# A nanobody against a bacterial CHP02436-containing protein

We start with a nanobody lying across the helices of our target, a bacterial CHP02436-containing protein.

The target: MNEQEFKDRTKKLALRVIRLVGKLPNNYIAEVIGKQLLRSATSVGANYRAACRGKSTADLIAKLGIVLEEADECLYWMEILIEAELVAAEKLKSLMSETNEIVAMIVASIKTLRTKTKPQPKI

The starting nanobody: EVQLVESGGGLVQPGRSLTLSCAASGFEIASNSLGWYRQAPGKQRELVAAILIFKISIADSVKGRFTISRDNAKNSIYLQMNSLRPEDTALYYCAAWRYRSGKIYWGQGTQVTVSS

Co-folded model of the target and the binder:
């Protein structure tokens, strides 16, 4: 996967969340939670684009940390939607799985950039 | 079994070039984050170059001299080291962070010595 492919993948996540939020029940609780989810999901891709413009390793780590926070926050709001019985769990399964993969990829990238001590090899 | 095997190290004169190879087995590198690290005697290990899942990153100290590449067909990554300097002398390690398992794997290292 390259930089452009991940830009596209995070944009697609935002678009899927936009469609989800548009289908939420018409009540105040769903509206408040939906706004939070929409903000965080659209911020994932926006902050990733900013990370791509980073000049140093330290800057890249810091900006990927923001992307991670936004992606993890998406998971939190989706969990809230399920546990508040505003969206059925099966309707969010695929979207949460994709978001978890994005989180895992960002975590692996940050760990690669931050590794300062070699762990003992396990052979 | 997951393995990373580095090769291509050696003794070279300043200004010369080397290419390091890291061959992976037991997993596919295309979907994972990999990096080259180096450790000189008495110094902390540092990241030299990384192929993140979605981005290449090169350490400032070697930018413009070193490049990293990936060959998915050979399941390998490479570090091209140009204009080598004595301060590049170090043990060079390949490592992989497998994002789905969360586990890190290290190679055994290959020595690069830059000396007159």
């Amino acid at each position: 996967m390259n930089e452009q492919e991940f830009k596209d993948r995070t944009k697609k996540l935002a678009l899927r969340v936009i469609r989800l939020v548009g289908k939420l029940p018409n009540n105040y609780i769903a509206e408040v939670i939906g706004k939070q989810l929409l903000r965080s999901a659209t911020s994932v891709g926006a902050n990733y684009r900013a990370a791509c413009r980073g000049k140093s390793t330290a800057d890249l780590i810091a900006k990927l940390g923001i992307v991670l926070e936004e992606a993890d926050e998406c998971l939190y709001w989706m969990e809230i939607l399920i546990e508040a019985e505003l969206v059925a769990a099966e309707k969010l399964k695929s979207l949460m799985s994709e978001t978890n993969e994005i989180v895992a990829m960002i975590v692996a990238s940050i760990k690669t950039l931050r590794t300062k001590t070699k762990p003992q090899p396990k052979i | 079994e997951v393995q990373l095997v580095e090769s291509g190290g050696g003794l070279v004169q300043p200004g010369r070039s080397l290419t390091l190879s890291c061959a992976a087995s037991g997993f596919e590198i295309a979907s994972n984050s990999l990096g080259w690290y180096r450790q000189a005697p008495g110094k902390q290990r540092e990241l030299v170059a990384a192929i993140l899942i979605f981005k290449i990153s090169i350490a400032d100290s070697v930018k413009g001299r070193f490049t990293i590449s990936r060959d998915n067909a050979k399941n390998s990554i490479y570090l091209q080291m140009n204009s080598l300097r004595p301060e590049d002398t170090a043990l060079y390690y390949c490592a992989a962070w497998r994002y789905r398992s969360g586990k890190i794997y290290w190679g055994q290292g290959t020595q690069v010595t830059v000396s007159s």

Numbering runs sequentially along each chain. The nanobody's CDR2 loop sets Phe54 among mostly hydrophobic target residues. CDR1 and CDR3 meet the target helix running from Glu101 to Leu113, and the framework reaches the loop beyond. All structures and outcomes here are computed, with no experimental check. Each candidate modifies the best design so far, which we'll call the working design.

## W97T

In CDR3, Trp97 rests against the target's Ala108, Lys111 and Thr112 and hydrogen-bonds to Thr115. With threonine, predicted binding is essentially unchanged, so tryptophan stays. Threonine bonds to target Thr112 instead, while the nanobody's Gly102 and Ile104 reach target Lys111, perhaps offsetting the lost ring.

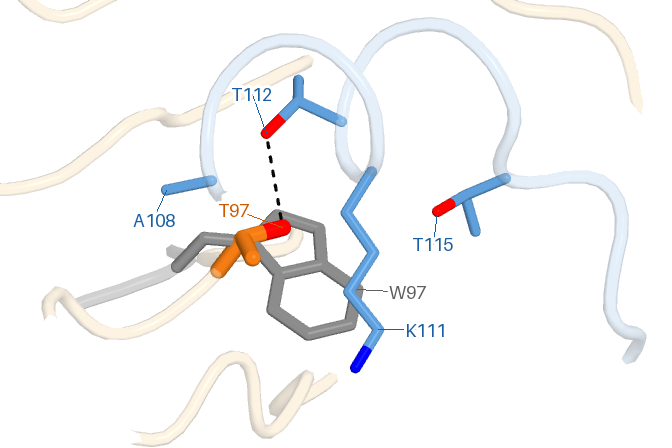
W97T beside target Ala108, Lys111, Thr112 and Thr115, with the old side chain gray, the new orange and target residues blue. Dashes in these pictures mark polar contacts in a single prediction; a bond that most other predictions lack is treated as absent in the text.

## K55M

Lys55, in CDR2, forms a salt bridge with the target's Glu3, bonds to its Cys52 backbone and touches its Leu60. The K55M candidate's predicted grip is tighter, and we carry it forward. Methionine packs against all three plus target Tyr48, suggesting that nonpolar packing is worth more here than charge.

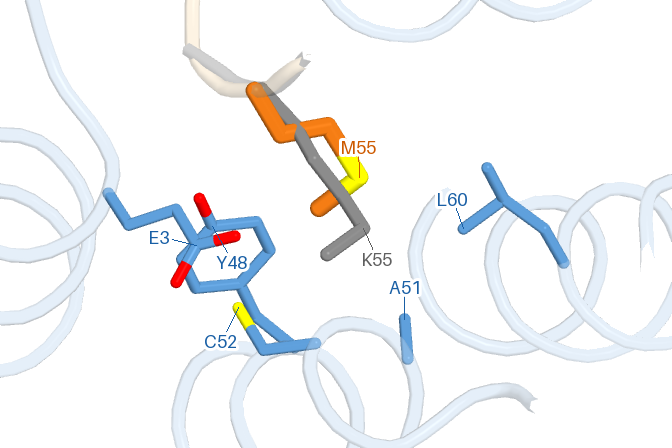
K55M among target Glu3, Tyr48, Cys52 and Leu60.

## M55Y

Now that methionine, lying against target Glu3, Tyr48, Cys52 and Leu60, becomes tyrosine. Here's the deal: this candidate is predicted to bind worse. Tyrosine restores the bond to the target's Cys52 backbone but loses Tyr48. A rigid ring may fit less well than a flexible chain.

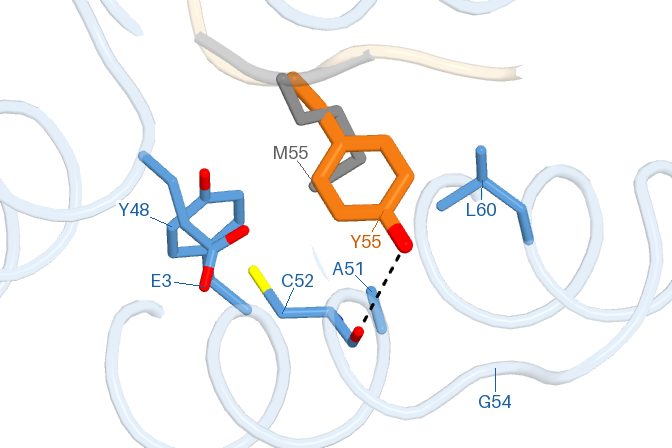
M55Y among target Glu3, Tyr48, Cys52 and Leu60.

## F54V

Next door, Phe54 touches the target's Phe6, Tyr48, Leu64, Met105, Ile106 and Ser109, while its backbone bonds to Glu3 and Tyr48. Binding-wise, the valine candidate is predicted to be impaired. It cannot be placed reliably, so we can only infer that valine is too small for this pocket.

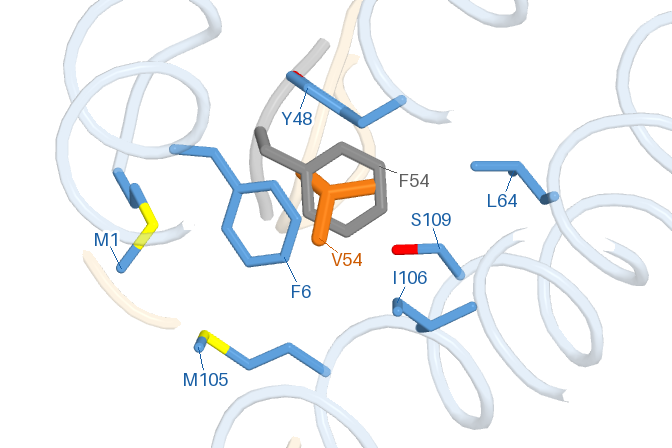
F54V with target Phe6, Tyr48, Leu64, Met105 and Ile106.

## S33L

Ser33, in CDR1, hydrogen-bonds to target Thr112. With leucine, we'd expect much weaker binding than the working design's. No dependable bound arrangement emerges, though leucine's bulk plausibly crowds the helix.

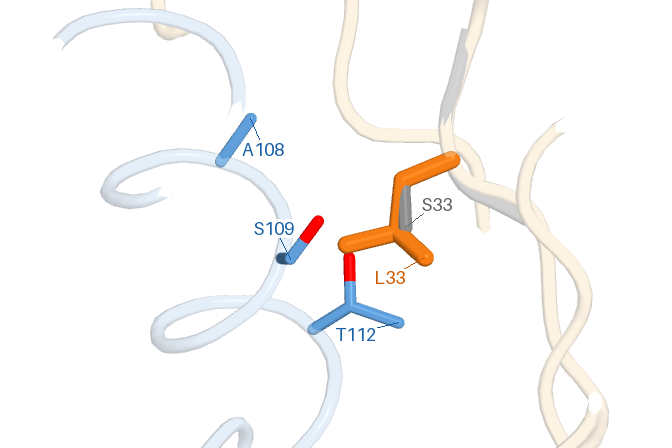
S33L laid onto the earlier design's pose, beside target Ala108, Ser109 and Thr112.

## W97V

We return to Trp97, which now leans on target Lys111 and Thr112. With valine, predicted binding improves greatly, and this becomes the working design. Valine touches target Ala108 and Lys111; the nanobody's Ser33 gains contact with the former, and its Gly102 backbone bonds to the latter, although its Met55 leaves target Tyr48. A compact, nonpolar residue may let the loops settle. Similarly sized but polar threonine brought no gain, albeit before K55M.

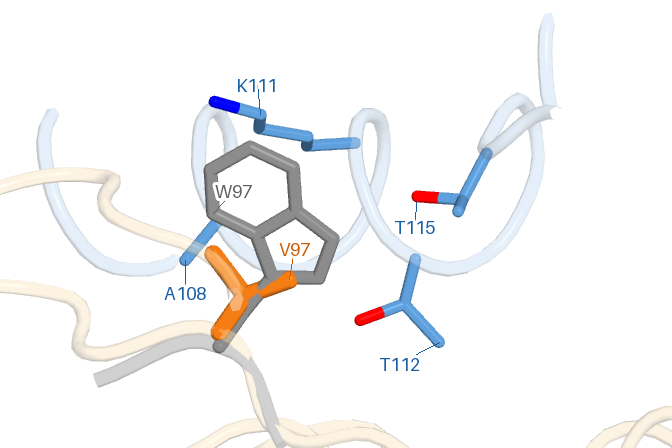
W97V beside target Ala108, Lys111 and Thr112.

## I53P

Ile53, in CDR2, lies against target Met105. The proline candidate's modelled grip is far tighter, so we keep it. Proline touches the same residue, while the nanobody's Ser33 gains a bond to the target's Ala108 backbone and its Met55 regains target Tyr48. Proline restricts the backbone and may hold the loop in a favorable shape.

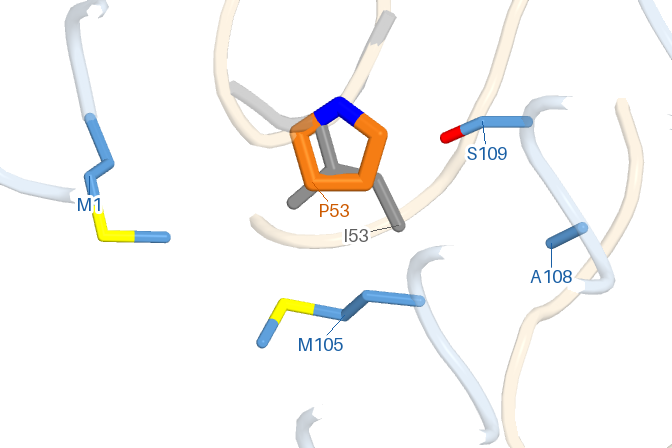
I53P near target Met105, Ala108 and Ser109.

## S33T

Our Ser33 now nestles against target Ala108, bonding to its backbone and to Thr112. Here's the story with threonine: predicted binding is worse. Both bonds survive and contact with target Ser109 appears, so lost contacts don't explain it. Perhaps even an extra methyl group is a squeeze.

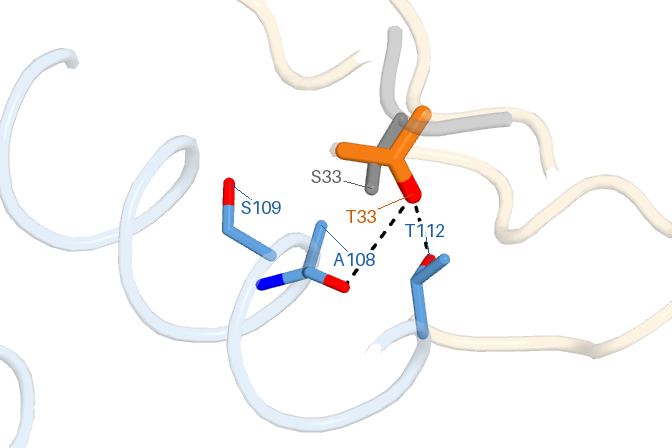
S33T beside target Ala108, Ser109 and Thr112.

## I104R

Ile104, in CDR3, touches target Lys111 and Thr115. In predicted binding, the arginine candidate is about level, and isoleucine stays. Arginine bonds to the target's Lys111 backbone but loses Thr115, and some contacts elsewhere disappear. The gains and losses may cancel.

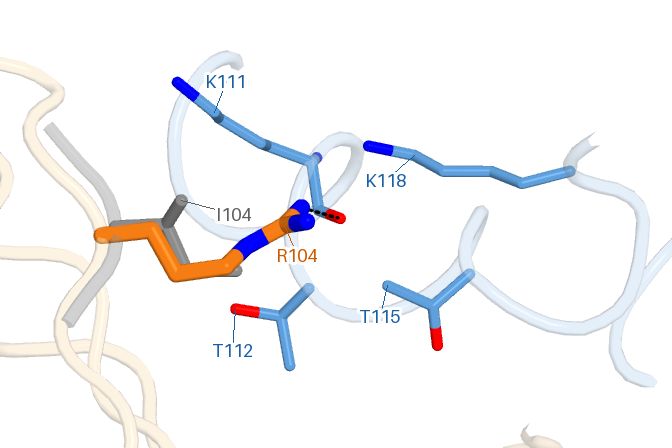
I104R near target Lys111, Thr115 and Lys118.

## K103E

Its neighbor Lys103 only grazes target Lys111. With the charge reversed, we'd expect binding on par with the working design, which we retain. Glutamate makes no lasting target contact, probably explaining the indifference.

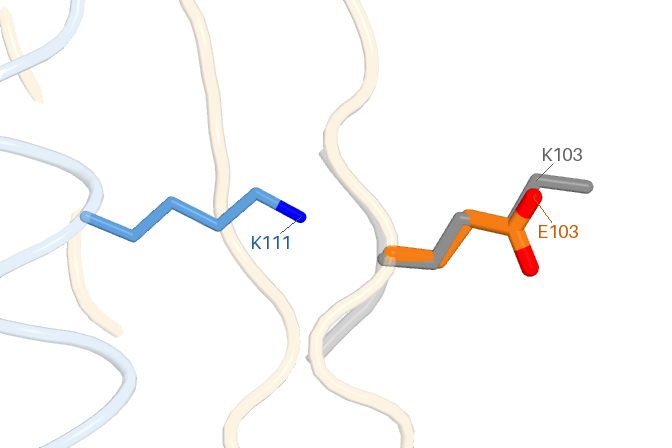
K103E near target Lys111.

## S33D

Back in CDR1, Ser33 bonds to target Ala108 and Thr112. With aspartate, predicted binding deteriorates sharply. Aspartate bonds to target Ser109 and Thr112 but loses the Ala108 backbone bond. Burying a larger, charged group here is probably costly.

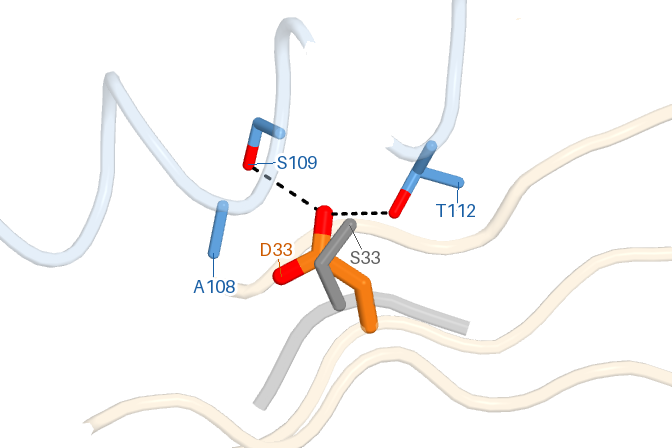
S33D beside target Ala108, Ser109 and Thr112.

## P53V

Our Pro53 rests on target Met105. With valine, the predicted grip is much looser. That contact remains, and valine's backbone bonds to target Ser109, but the nanobody's Ser33 loses its bond to target Ala108. Both valine and isoleucine trail proline, which points to loop shape.

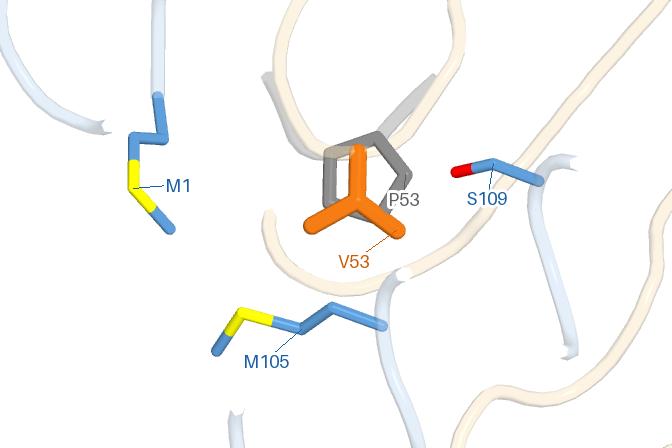
P53V near target Met1, Met105 and Ser109.

## M55R

The nanobody's Met55 sits among target Glu3, Tyr48, Cys52 and Leu60. Here's the deal with arginine: it is predicted to bind far worse. It bonds to the target backbone at Ala51 and Cys52 but gives up Glu3 and Tyr48, and our Phe54 loses target Met105. Again, polar bonds seem a poor trade for methionine's fit.

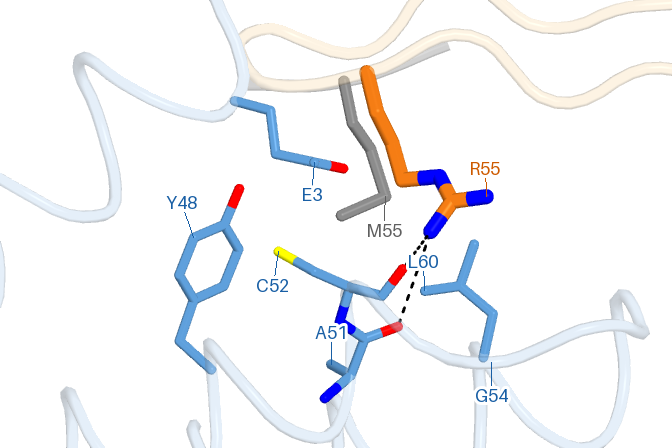
M55R among target Glu3, Tyr48, Ala51, Cys52 and Leu60.

## F54R

Our Phe54 fills the pocket around target Phe6, Tyr48, Leu64 and Ile106. Binding-wise, the arginine candidate is predicted to be severely impaired. Arginine touches only target Tyr48, its backbone bonds are gone, and the nanobody shifts. This hydrophobic site apparently accommodates charge poorly.

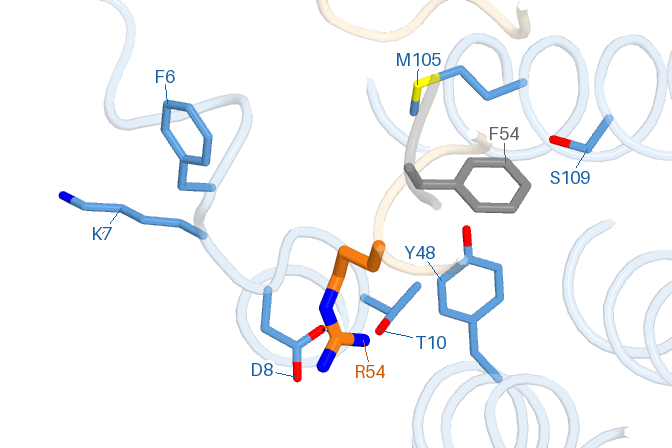
F54R with target Phe6, Tyr48, Met105 and Ser109.

## S57V

Ser57, in CDR2, just brushes target Thr57, Leu60 and Leu113. With valine, we'd expect comparable binding, so serine stays. Valine packs against both leucines, but our Phe54 loses its bond to target Tyr48 and our Met55 leaves target Cys52, possibly erasing the benefit.

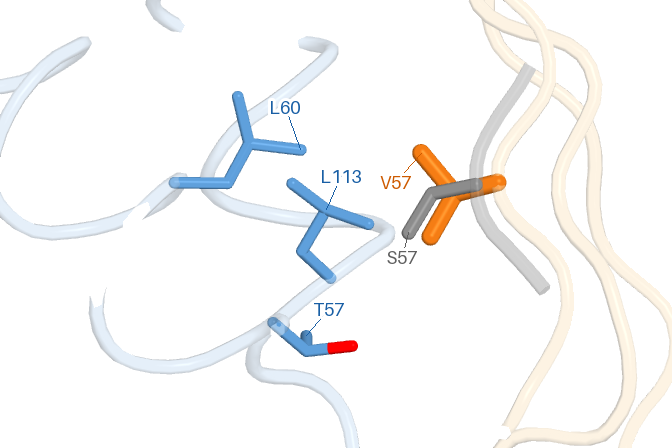
S57V beside target Thr57, Leu60 and Leu113.

## L34H

Leu34, in CDR1, scarcely reaches target Thr112. With histidine, predicted binding remains about the same, and we keep leucine. Histidine's contact is equally faint, suggesting this side chain contributes little to the interface.

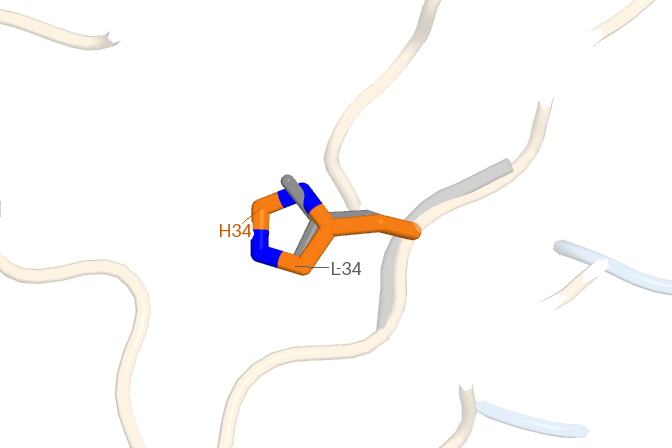
L34H, with no target residue close enough to draw.

## V97Y

In CDR3, Val97 lies against target Ala108 and Lys111. The tyrosine candidate's computed grip is looser. Tyrosine keeps both contacts and bonds to that lysine, but our Tyr99 loses its hold on target Glu101. As with tryptophan, a large ring may keep the loop from settling.

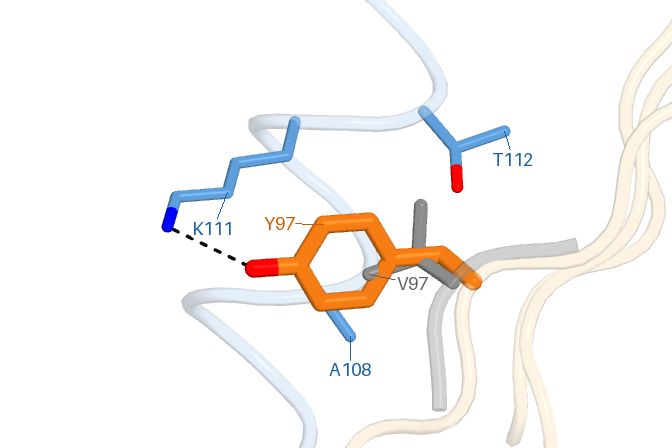
V97Y beside target Ala108, Lys111 and Thr112.

## G35A

Gly35, in CDR1, has only glancing contact with target Thr112. And here's the story with alanine: predicted binding is worse. Its contact stays marginal, while our Ser33 loses its bond to target Ala108. The added methyl may act indirectly by nudging its neighbors.

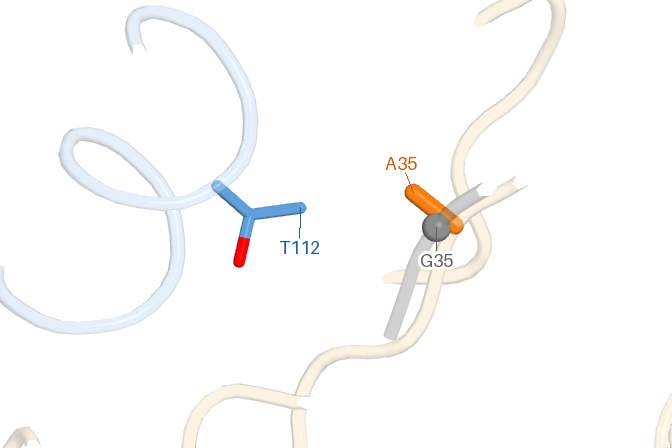
G35A near target Thr112.

## K55M+I53P+W97V

The best design overall carries these three substitutions and is predicted to bind far better than the start, with a confidently modelled interface.

Its sequence: EVQLVESGGGLVQPGRSLTLSCAASGFEIASNSLGWYRQAPGKQRELVAAILPFMISIADSVKGRFTISRDNAKNSIYLQMNSLRPEDTALYYCAAVRYRSGKIYWGQGTQVTVSS

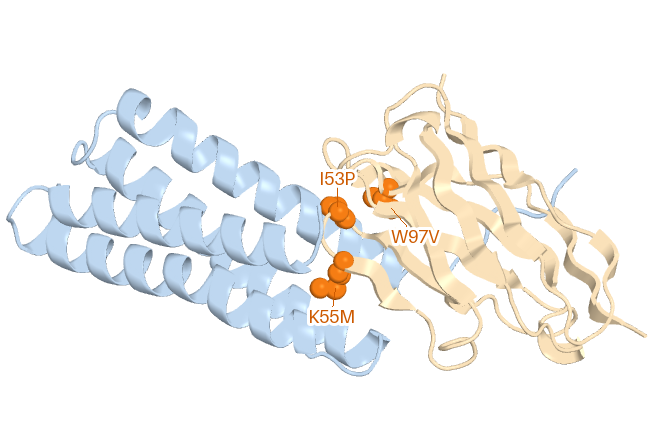
The final complex, target pale blue and nanobody pale orange, with the K55M+I53P+W97V side chains as orange spheres.

So what does this target want? In CDR2, the predictions favor a large hydrophobic ring at 54, flanked by shape-restricting proline at 53 and flexible, nonpolar methionine at 55. Facing the helix around target Ala108, they favor small, hydrogen-bonding serine at nanobody position 33, compact valine at 97 and glycine at 35.

The nanobody's Tyr99 and Arg100 engage target Glu101, its Leu47 and Leu52 cover target Leu113, and its Tyr37, Arg45 and Trp106 meet the following loop, though none of these was varied. The substitutions tried at 34, 57, 103 and 104 make little predicted difference.

The predictions argue against bulk or charge at 33, a small or charged residue at 54, charged or aromatic residues at 55, and large rings at 97. On this surface, they generally favor a close fit over an extra hydrogen bond.